# An antibody Fv against a Streptomyces acyl carrier protein

The starting design is an antibody Fv that sits across an acidic face of an acyl carrier protein from Streptomyces. Every complex described here is a model, and every binding outcome is a prediction drawn from such models, not a measurement.

Target: MTDTTTALDAALVPDVIGKLVHCLAPAKRDITPTTRFISDLAYHSLAMAELGYIVEDLFELDALPYEQTMGLETVQDIVELIQKHLEAGEGTMPTAEQVQMALAPHGGDWPLAG

Starting design: VH: EVQLQESGPSLVKPSQTLSLTCSVTGDSVTNGRWSWIRKFPGNKLEYMGYISHSGRTYYHPSLKSRISITRDTSKNQYYLQLNSVTTEDTATYYCARGRLEYWGQGTSVTVSS VL: DIVLTQSPATLSVTPGDSVSLSCRASQSVERYLHWYQQKSHESPRLLIKYASMLVSGIPSRFSGSGSGTDFTLSINSVETEDFGMYFCQQSREKPYTFGGGTKLEIK

Backbone model:
């Protein structure tokens, strides 16, 4: 992939979310769909809130309703929530450059050239 | 780089329809959210509404009966239509993309007899 | 509607001064509060998103803080290009609303 200004394929939502979750996690672990925010990664309420704002900003979503976020326990739960919004025509996939800029402050990296 | 440019009349008579065009380059109007904002004399800003990439719209409740936001994907443009204008609709009108990170230059519209 | 009240209305400073601009929301907007700069004859420019996230390309002398109802935009060592209007805007709930602005002007 050589164009960093084109929106990424929606199939990459798991990869983008996985990198964000890893970079922001208080405890670093390998990320799988069943990885749990609290028990596996030590996310506390402030870290969960920060993750939320970064995800909403990156995917251009309005503030997510509490009833949609109150049951989020695993990485796959967030992935599915984001995929559902995108499929409903809400939000937008980021570009590779936007993902890199979201990750960089937290020590993460997204390949800009494919 | 996304660029937005407003165009349309600078003078509209009361009771007529204000129609503005936003021409977009550097991105497609089918990506993201495309908004209209206006700034009244005295520096008061109002978020008027948007059209999303899917074509879904949102309108400020005070404008809901008079406003329409549409797009033409083949021209990469989106539009504001505001019906039954009064002098209180005199403002600078801006188009903006997404979370308002890209703004057009603005176009001044006066509603006057 | 959520009302955002900015203070002061006008702030007169000398280049090199450090300043803080206030935005108070009529109810909690959590961190869904964003700051814009508008110079004369220009369109607004986004400076800070989500209360404290500096936008790419904005000088590091700008910073934001706060959550809930009380927010601050700080400019460390004001430069001549910083003079103009500053607006806060909330995106917690529709209709999205803007503050009335603070004019930053040369003393």
């Amino acid at each position: 992939m050589t164009d960093t200004t084109t929106a990424l394929d929606a199939a990459l939502v798991p990869d983008v979310i996985g990198k964000l979750v890893h970079c922001l996690a208080p405890a670093k672990r390998d990320i799988t769909p069943t990885t749990r925010f609290i028990s596996d990664l030590a996310y506390h309420s402030l870290a969960m809130a920060e993750l939320g704002y970064i995800v909403e900003d990156l995917f251009e979503l309005d503030a997510l309703p509490y009833e949609q976020t109150m049951g989020l326990e695993t990485v796959q739960d967030i992935v599915e929530l984001i995929q559902k919004h995108l499929e409903a025509g809400e939000g937008t996939m980021p570009t590779a450059e936007q993902v890199q800029m979201a990750l960089a402050p937290h020590g993460g990296d997204w390949p800009l050239a494919g | 780089e996304v660029q937005l440019q407003e165009s349309g009349p600078s003078l509209v008579k009361p009771s007529q329809t204000l129609s503005l065009t936003c021409s977009v380059t550097g991105d497609s109007v089918t990506n993201g959210r495309w908004s209209w904002i206006r700034k009244f004399p005295g520096n008061k800003l109002e978020y008027m509404g948007y059209i999303s990439h899917s074509g879904r719209t949102y309108y400020h409740p005070s404008l809901k009966s008079r406003i329409s936001i549409t797009r033409d994907t083949s021209k990469n443009q989106y539009y504001l239509q505001l019906n039954s204008v009064t002098t209180e609709d005199t403002a600078t009108y801006y188009c903006a993309r997404g979370r308002l990170e890209y703004w057009g230059q603005g176009t001044s519209v006066t509603v006057s007899s | 509607d959520i009302v955002l009240t900015q203070s002061p209305a006008t702030l007169s400073v000398t280049p090199g001064d450090s300043v803080s601009l206030s935005c108070r929301a009529s109810q909690s907007v959590e961190r869904y509060l964003h700051w814009y700069q508008q110079k004369s004859h220009e369109s607004p420019r986004l400076l800070i998103k989500y209360a404290s996230m500096l936008v790419s390309g904005i000088p590091s002398r700008f910073s934001g803080s706060g959550s809930g109802t009380d927010f601050t935009l700080s400019i460390n060592s004001v430069e001549t290009e910083d003079f103009g209007m500053y607006f806060c805007q909330q995106s917690r709930e529709k209709p999205y609303t803007f503050g009335g602005g603070t004019k930053l002007e040369i003393k």

Binder residues are marked HC (heavy chain) or LC (light chain), and unmarked residues belong to the target. Numbering runs sequentially along each chain and follows no antibody scheme.

The light chain covers a target helix. LC Arg31, LC Tyr32 and LC Tyr50 lie against Tyr53, while LC Lys49 forms a salt bridge with Asp57. In the adjoining loop, Asp62 pairs with HC Arg33 and LC Lys94 and hydrogen-bonds to LC Tyr96. Glu60 meets HC Arg97 and HC Arg99, with HC Glu101 nearby. HC His53 and HC Arg56 reach a second stretch, around Gly89 and Glu90.

## HC His53→Asn and LC Glu30→Asp

Predicted affinity is far lower for this mutant than for the starting design. HC His53 rests on Gly89 and Glu90 and hydrogen-bonds to the Gly91 backbone, whereas LC Glu30 only grazes Tyr53. Losing the ring may loosen the hold on that loop, but the mutant has no reliable pose in which to check this.

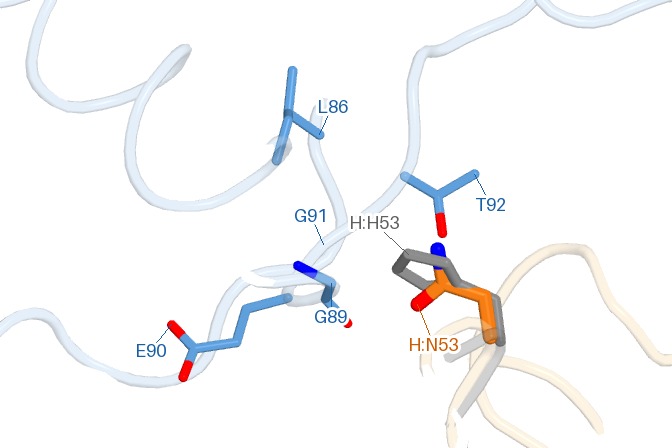
HC His53→Asn is overlaid on the earlier pose near Gly89, Glu90 and Gly91, with the old side chain gray, the new one orange and target residues blue. Throughout, dashed lines are the polar contacts of just the one model drawn; a bond that most other predictions lack is treated as absent in the text.

## HC Arg99→Lys and HC Glu101→Lys

Predicted binding is improved, and this mutant becomes the running best. In CDR-H3, HC Lys99 does what the arginine did, lying against Glu60 and hydrogen-bonding to the Leu61 backbone. HC Glu101 placed a negative charge close to Glu60, and its replacement makes no lasting contact. Relief of that repulsion is a plausible explanation, though the substitutions are not tested separately.

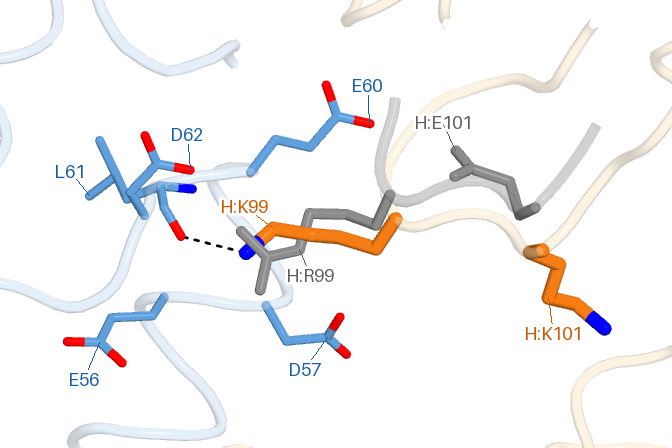
HC Arg99→Lys and HC Glu101→Lys are shown with Glu60, Leu61 and Asp62.

## LC Arg31→Ile and LC Tyr50→Asn

Computed binding goes down sharply. Both original side chains pack against Tyr53, and LC Tyr50 also covers Asp57. No convincing pose emerges for the mutant. Shorter side chains may leave this helix poorly covered, and isoleucine also gives up a positive charge near an acidic surface.

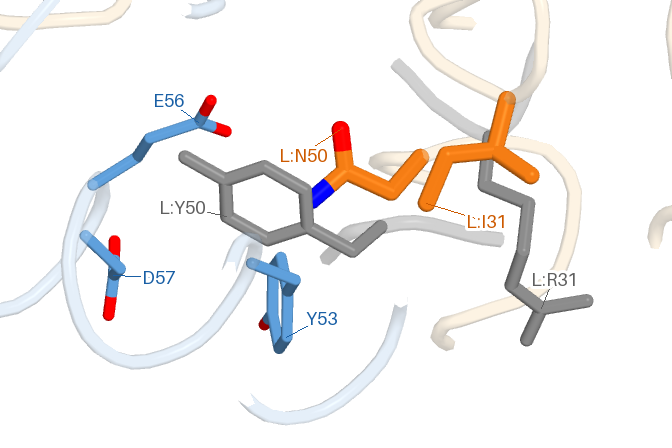
LC Tyr50→Asn and LC Arg31→Ile are shown beside Tyr53, Glu56 and Asp57.

## HC His53→Phe, HC Arg56→Leu, LC Arg31→Ser and LC Tyr96→Asn

This set is predicted to be very harmful, and the pose shifts. HC Phe53 lies on Gly91 and Thr92 but cannot make the histidine's hydrogen bond to Gly91. HC Leu56 drops the arginine's bond to the Ala88 backbone, and LC Asn96 no longer reaches Asp62. LC Ser31 still packs on Tyr53. The lost polar contacts may together account for the result.

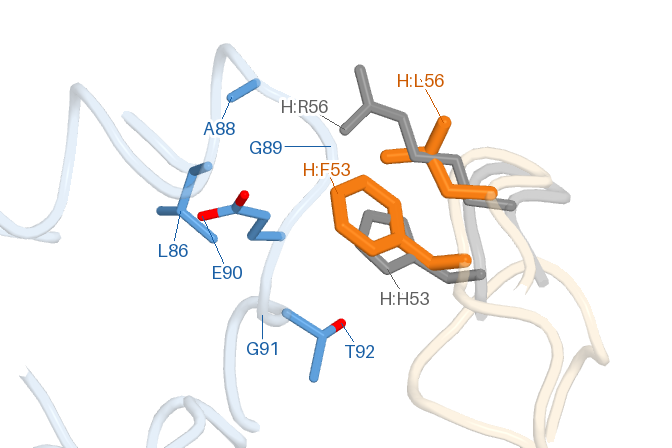
HC His53→Phe and HC Arg56→Leu are shown along the stretch from Ala88 to Thr92.

## HC Trp34→Ala, HC Ser52→Arg, HC Arg56→Phe and LC Arg92→Glu

Predicted affinity is higher, and all four substitutions pass into the running best. In CDR-H2, HC Ser52 only brushed Gly89. The long, positively charged HC Arg52 forms a salt bridge with Asp62, packs on Glu90 and hydrogen-bonds to the backbones of Glu60 and Glu90, spanning both target loops. HC Arg33 gains backbone hydrogen bonding with Glu60, and HC Tyr50 gains a bond to Asp62.

In exchange, HC Phe56 gives up the bond to Ala88, and HC Arg97 loses its salt bridge to Glu60. HC position 34 stays out of contact, and LC position 92 remains at the fringe of Ala63. The new arginine is the likeliest contributor, although no mutant isolates it.

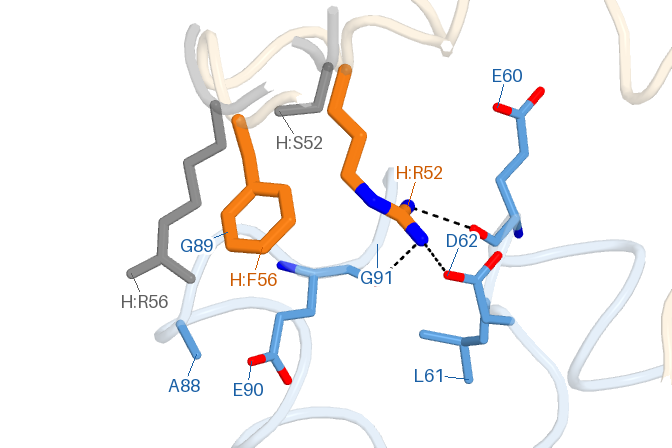
HC Ser52→Arg and HC Arg56→Phe are shown with Glu60, Asp62, Gly89 and Glu90.

## LC Tyr50→Phe, LC Ser56→Gln, LC Ser91→Arg and LC Tyr96→Gly

Predicted binding is greatly reduced, and the model finds no dependable pose. Glycine removes the side chain with which LC Tyr96 bonds to Asp62, and phenylalanine strips the hydroxyl from LC Tyr50. The two serines had only glancing contacts, LC Ser56 with Met101 and LC Ser91 with Ala63. An arginine at the latter site might crowd the interface, but the causes cannot be separated.

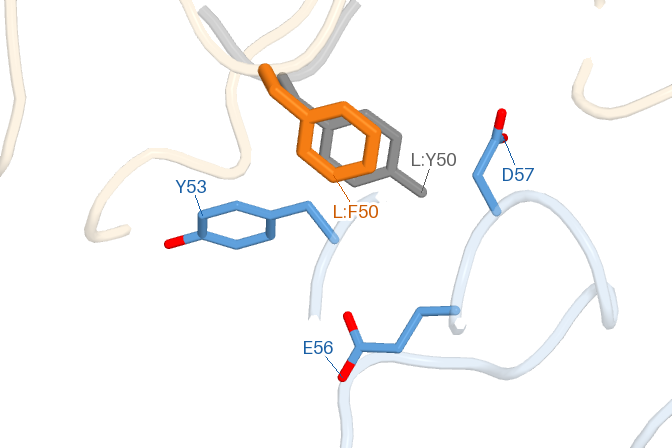
LC Tyr50→Phe is overlaid on the earlier pose beside Tyr53 and Asp57.

## HC His53→Lys, LC Tyr32→His, LC Tyr50→Phe and LC Ser91→Ala

Computed binding drops a long way. The local contacts do little to explain it. LC His32 keeps the tyrosine's packing and its hydrogen bond to Glu56, LC Phe50 still covers Tyr53 and Asp57, and LC Ala91 still skims Ala63. HC Lys53 reaches Thr92, where the histidine had by now lost steady contact.

The visible losses lie elsewhere: HC Arg52 lets go of the Glu60 and Glu90 backbones, and HC Lys99 loses a bond it had been making to the Glu56 backbone. The substitutions may therefore disturb how the heavy chain is seated.

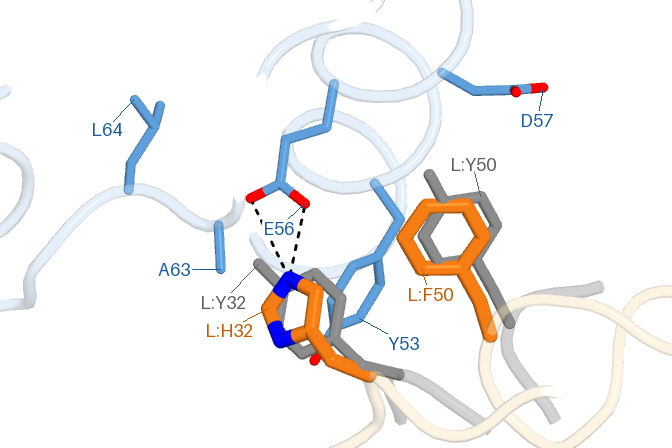
LC Tyr32→His and LC Tyr50→Phe are shown with Tyr53, Glu56, Asp57 and Ala63.

## HC Gly98→His and LC Tyr50→Ser

Predicted affinity is much lower. HC His98 adds hydrogen bonds to Glu60 and Gln98, where the glycine scarcely met Glu60. However, LC Ser50 loses Asp57 and hardly reaches Tyr53, and HC Tyr50 stops packing on Asp62. The new bonds may not repay the lost aromatic surface, or replacing a flexible glycine may strain CDR-H3.

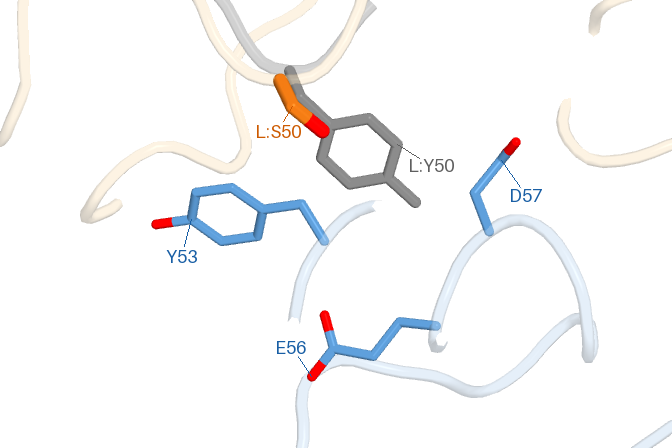
LC Tyr50→Ser is shown facing Tyr53, Glu56 and Asp57.

## HC His53→Pro and LC Ser52→Thr

This pair is predicted to be helpful, and the mutant takes over as the running best. The contacts offer no clear reason. HC Pro53 just touches Thr92, LC position 52 has no steady contact before or after, and HC Arg33 loses a hydrogen bond to the Glu60 backbone. Proline may stiffen CDR-H2 next to HC Arg52, which the asparagine, phenylalanine and lysine tried there would not do, but that is conjecture.

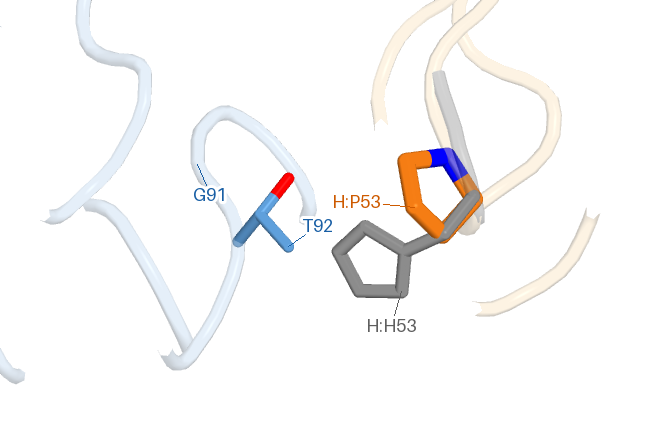
HC His53→Pro is shown near Gly91 and Thr92.

## HC Arg52→Ile and HC Lys99→Asn

Predicted binding is severely reduced, with no trustworthy pose. Isoleucine cannot reproduce the salt bridge from HC Arg52 to Asp62 or its hydrogen bonds to both loops. Asparagine is probably too short to follow HC Lys99 to the Glu56 and Leu61 backbones. Both substitutions also remove positive charge from an acidic site.

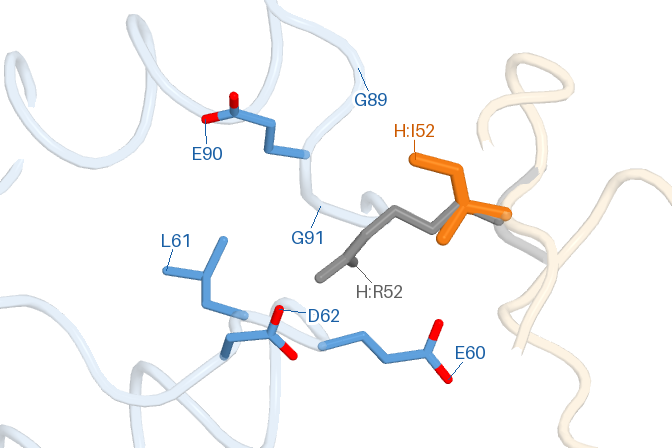
HC Arg52→Ile is overlaid on the earlier pose among Glu60, Asp62 and Glu90.

## HC Arg33→Lys, HC Arg52→Asp, HC Lys99→Asn and LC Glu30→Asp

Computed binding goes down steeply. HC Lys33 keeps the salt bridge to Asp62 but not the backbone bond to Glu60. HC Asp52 reverses the arginine's charge and merely skirts Gly89 and Glu90. HC Asn99 still lies on Glu60 but loses its bonds to Glu56 and Leu61.

LC Asp30 gains a hydrogen bond to Tyr53, while LC Arg31 loses its backbone bond to that residue. HC Ser54 also loses a bond to Gly89, and HC Tyr50 no longer packs on Asp62. The pattern suggests that long basic side chains hold this network together.

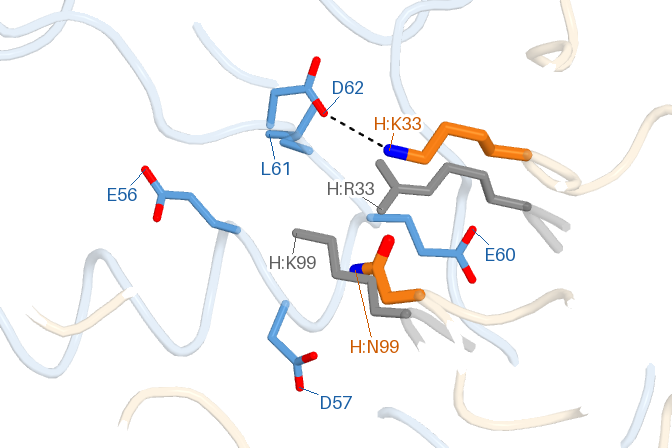
HC Lys99→Asn and HC Arg33→Lys are shown with Glu56, Glu60, Leu61 and Asp62.

## HC Arg33→Asn and HC Lys99→Val

Predicted affinity falls far below that of the running best. Asparagine lacks the charge that pairs HC Arg33 with Asp62, and a valine side chain cannot hydrogen-bond to Glu56 or Leu61 as HC Lys99 does. The pose is too uncertain to inspect, but a weakened grip on the acidic loop is a reasonable inference.

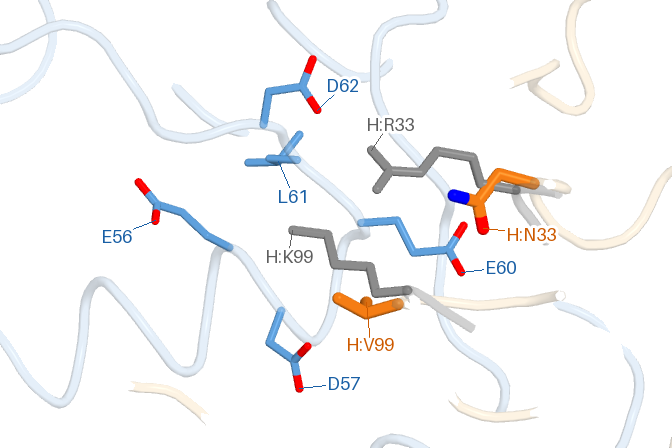
HC Lys99→Val and HC Arg33→Asn are overlaid on the earlier pose near Glu56, Glu60, Leu61 and Asp62.

## HC Asn31→Met, HC Arg52→Thr, HC Ser54→Tyr and LC Tyr50→Val

These substitutions are predicted to be strongly harmful, and the complex has no well-defined pose. In the running best, HC Asn31 bonds to the Thr5 backbone, HC Ser54 bonds to the Gly89 backbone, HC Arg52 links the loops and LC Tyr50 covers the helix. With all of these altered at once, no single substitution can be blamed.

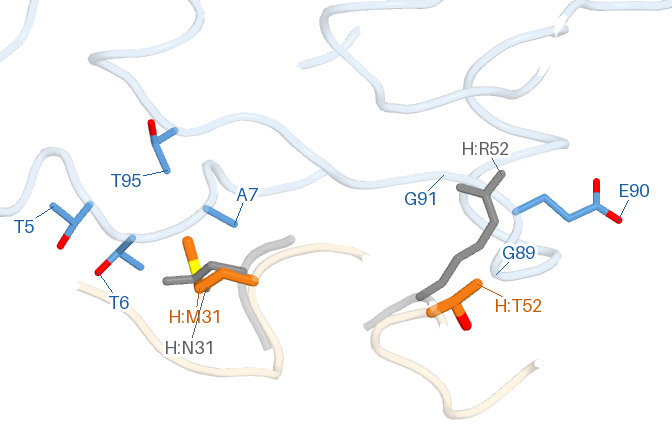
HC Asn31→Met and HC Arg52→Thr are overlaid on the earlier pose near Thr5, Gly89 and Glu90.

## HC Arg33→Phe and LC Tyr50→Trp

Computed binding goes down by a wide margin, and the placement of the Fv is unresolved. Phenylalanine offers Asp62 no countercharge. Tryptophan remains aromatic but may fit poorly over Tyr53 and Asp57, although the loss of HC Arg33 could be sufficient by itself.

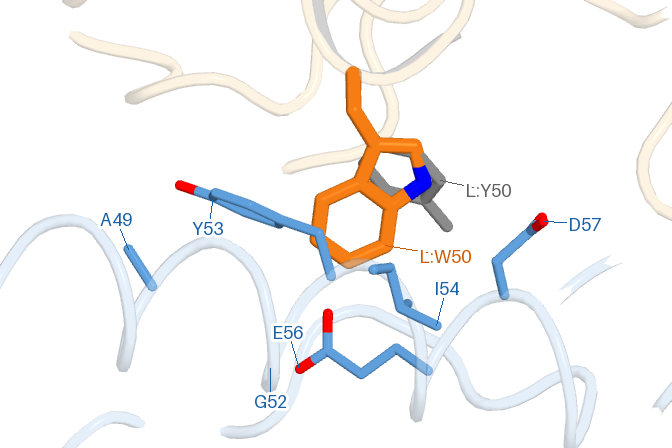
LC Tyr50→Trp is overlaid on the earlier pose beside Tyr53, Ile54 and Asp57.

## HC Asn31→Phe, HC Tyr50→Leu, HC Ser54→Ala and LC Glu30→Asp

Predicted binding is heavily reduced. HC Phe31 trades the hydrogen bond to Thr5 for packing along Thr5, Thr6 and Ala7. HC Leu50 loses touch with Asp62, and HC Ala54 gives up the bond to Gly89. LC Asp30 bonds to Tyr53 and HC Arg33 regains a bond to the Glu60 backbone, but LC Arg31 loses its bond to Tyr53 and LC Met53 comes off Ile54. The added nonpolar contact appears not to offset these losses.

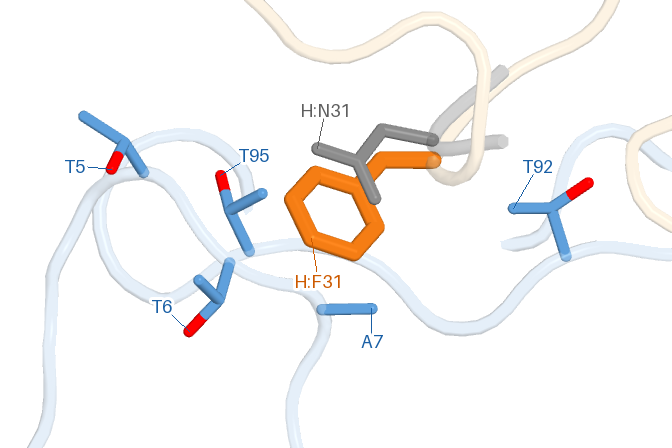
HC Asn31→Phe is shown against Thr5, Thr6 and Ala7.

## The resulting design and what the target asks of a binder

The best design overall is the mutant that introduces HC His53→Pro and LC Ser52→Thr. It also carries HC Trp34→Ala, HC Ser52→Arg, HC Arg56→Phe, HC Arg99→Lys, HC Glu101→Lys and LC Arg92→Glu. Its predicted affinity is far higher than that of the starting design, and its interface is modeled with confidence.

Final design: VH: EVQLQESGPSLVKPSQTLSLTCSVTGDSVTNGRASWIRKFPGNKLEYMGYIRPSGFTYYHPSLKSRISITRDTSKNQYYLQLNSVTTEDTATYYCARGKLKYWGQGTSVTVSS VL: DIVLTQSPATLSVTPGDSVSLSCRASQSVERYLHWYQQKSHESPRLLIKYATMLVSGIPSRFSGSGSGTDFTLSINSVETEDFGMYFCQQSEEKPYTFGGGTKLEIK

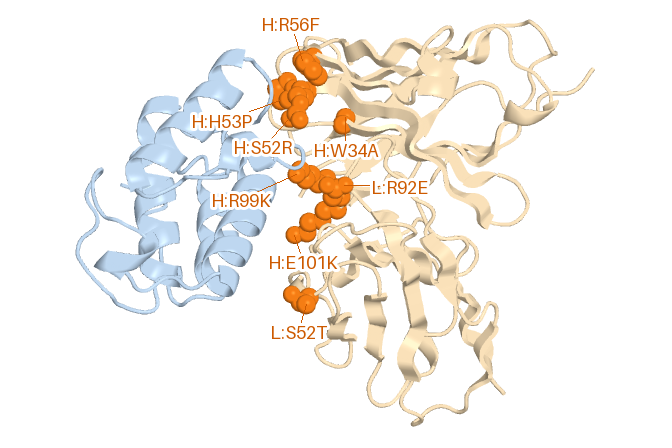
The whole final complex is shown with the target pale blue, the binder pale orange and the side chains that differ from the start as orange spheres.

The predictions favor long basic side chains around the acidic loop. HC Arg33, HC Arg52 and LC Lys94 pair with Asp62, supported by hydrogen bonds from HC Tyr50 and LC Tyr96. HC Arg52 also ties this loop to Glu90, while HC Lys99 lies on Glu60 and bonds to nearby backbone. At the edges, the small polar side chains of HC Asn31 and HC Ser54 meet the backbones of Thr5 and Gly89.

On the helix, the models favor tyrosines at LC positions 32 and 50, flanked by LC Arg31 on Tyr53, LC Lys49 on Asp57 and LC Met53 on Glu50 and Ile54. Every mutant that replaces LC Tyr50 has much lower predicted affinity, even when the replacement is aromatic.

Because substitutions always come in groups, the case for any one position is an inference. Taken together, the predictions argue against placing acidic side chains near Glu60 or Asp62, shortening or neutralizing HC Arg33, HC Arg52 or HC Lys99, and trading the hydrogen bonds around Asp62 for nonpolar packing.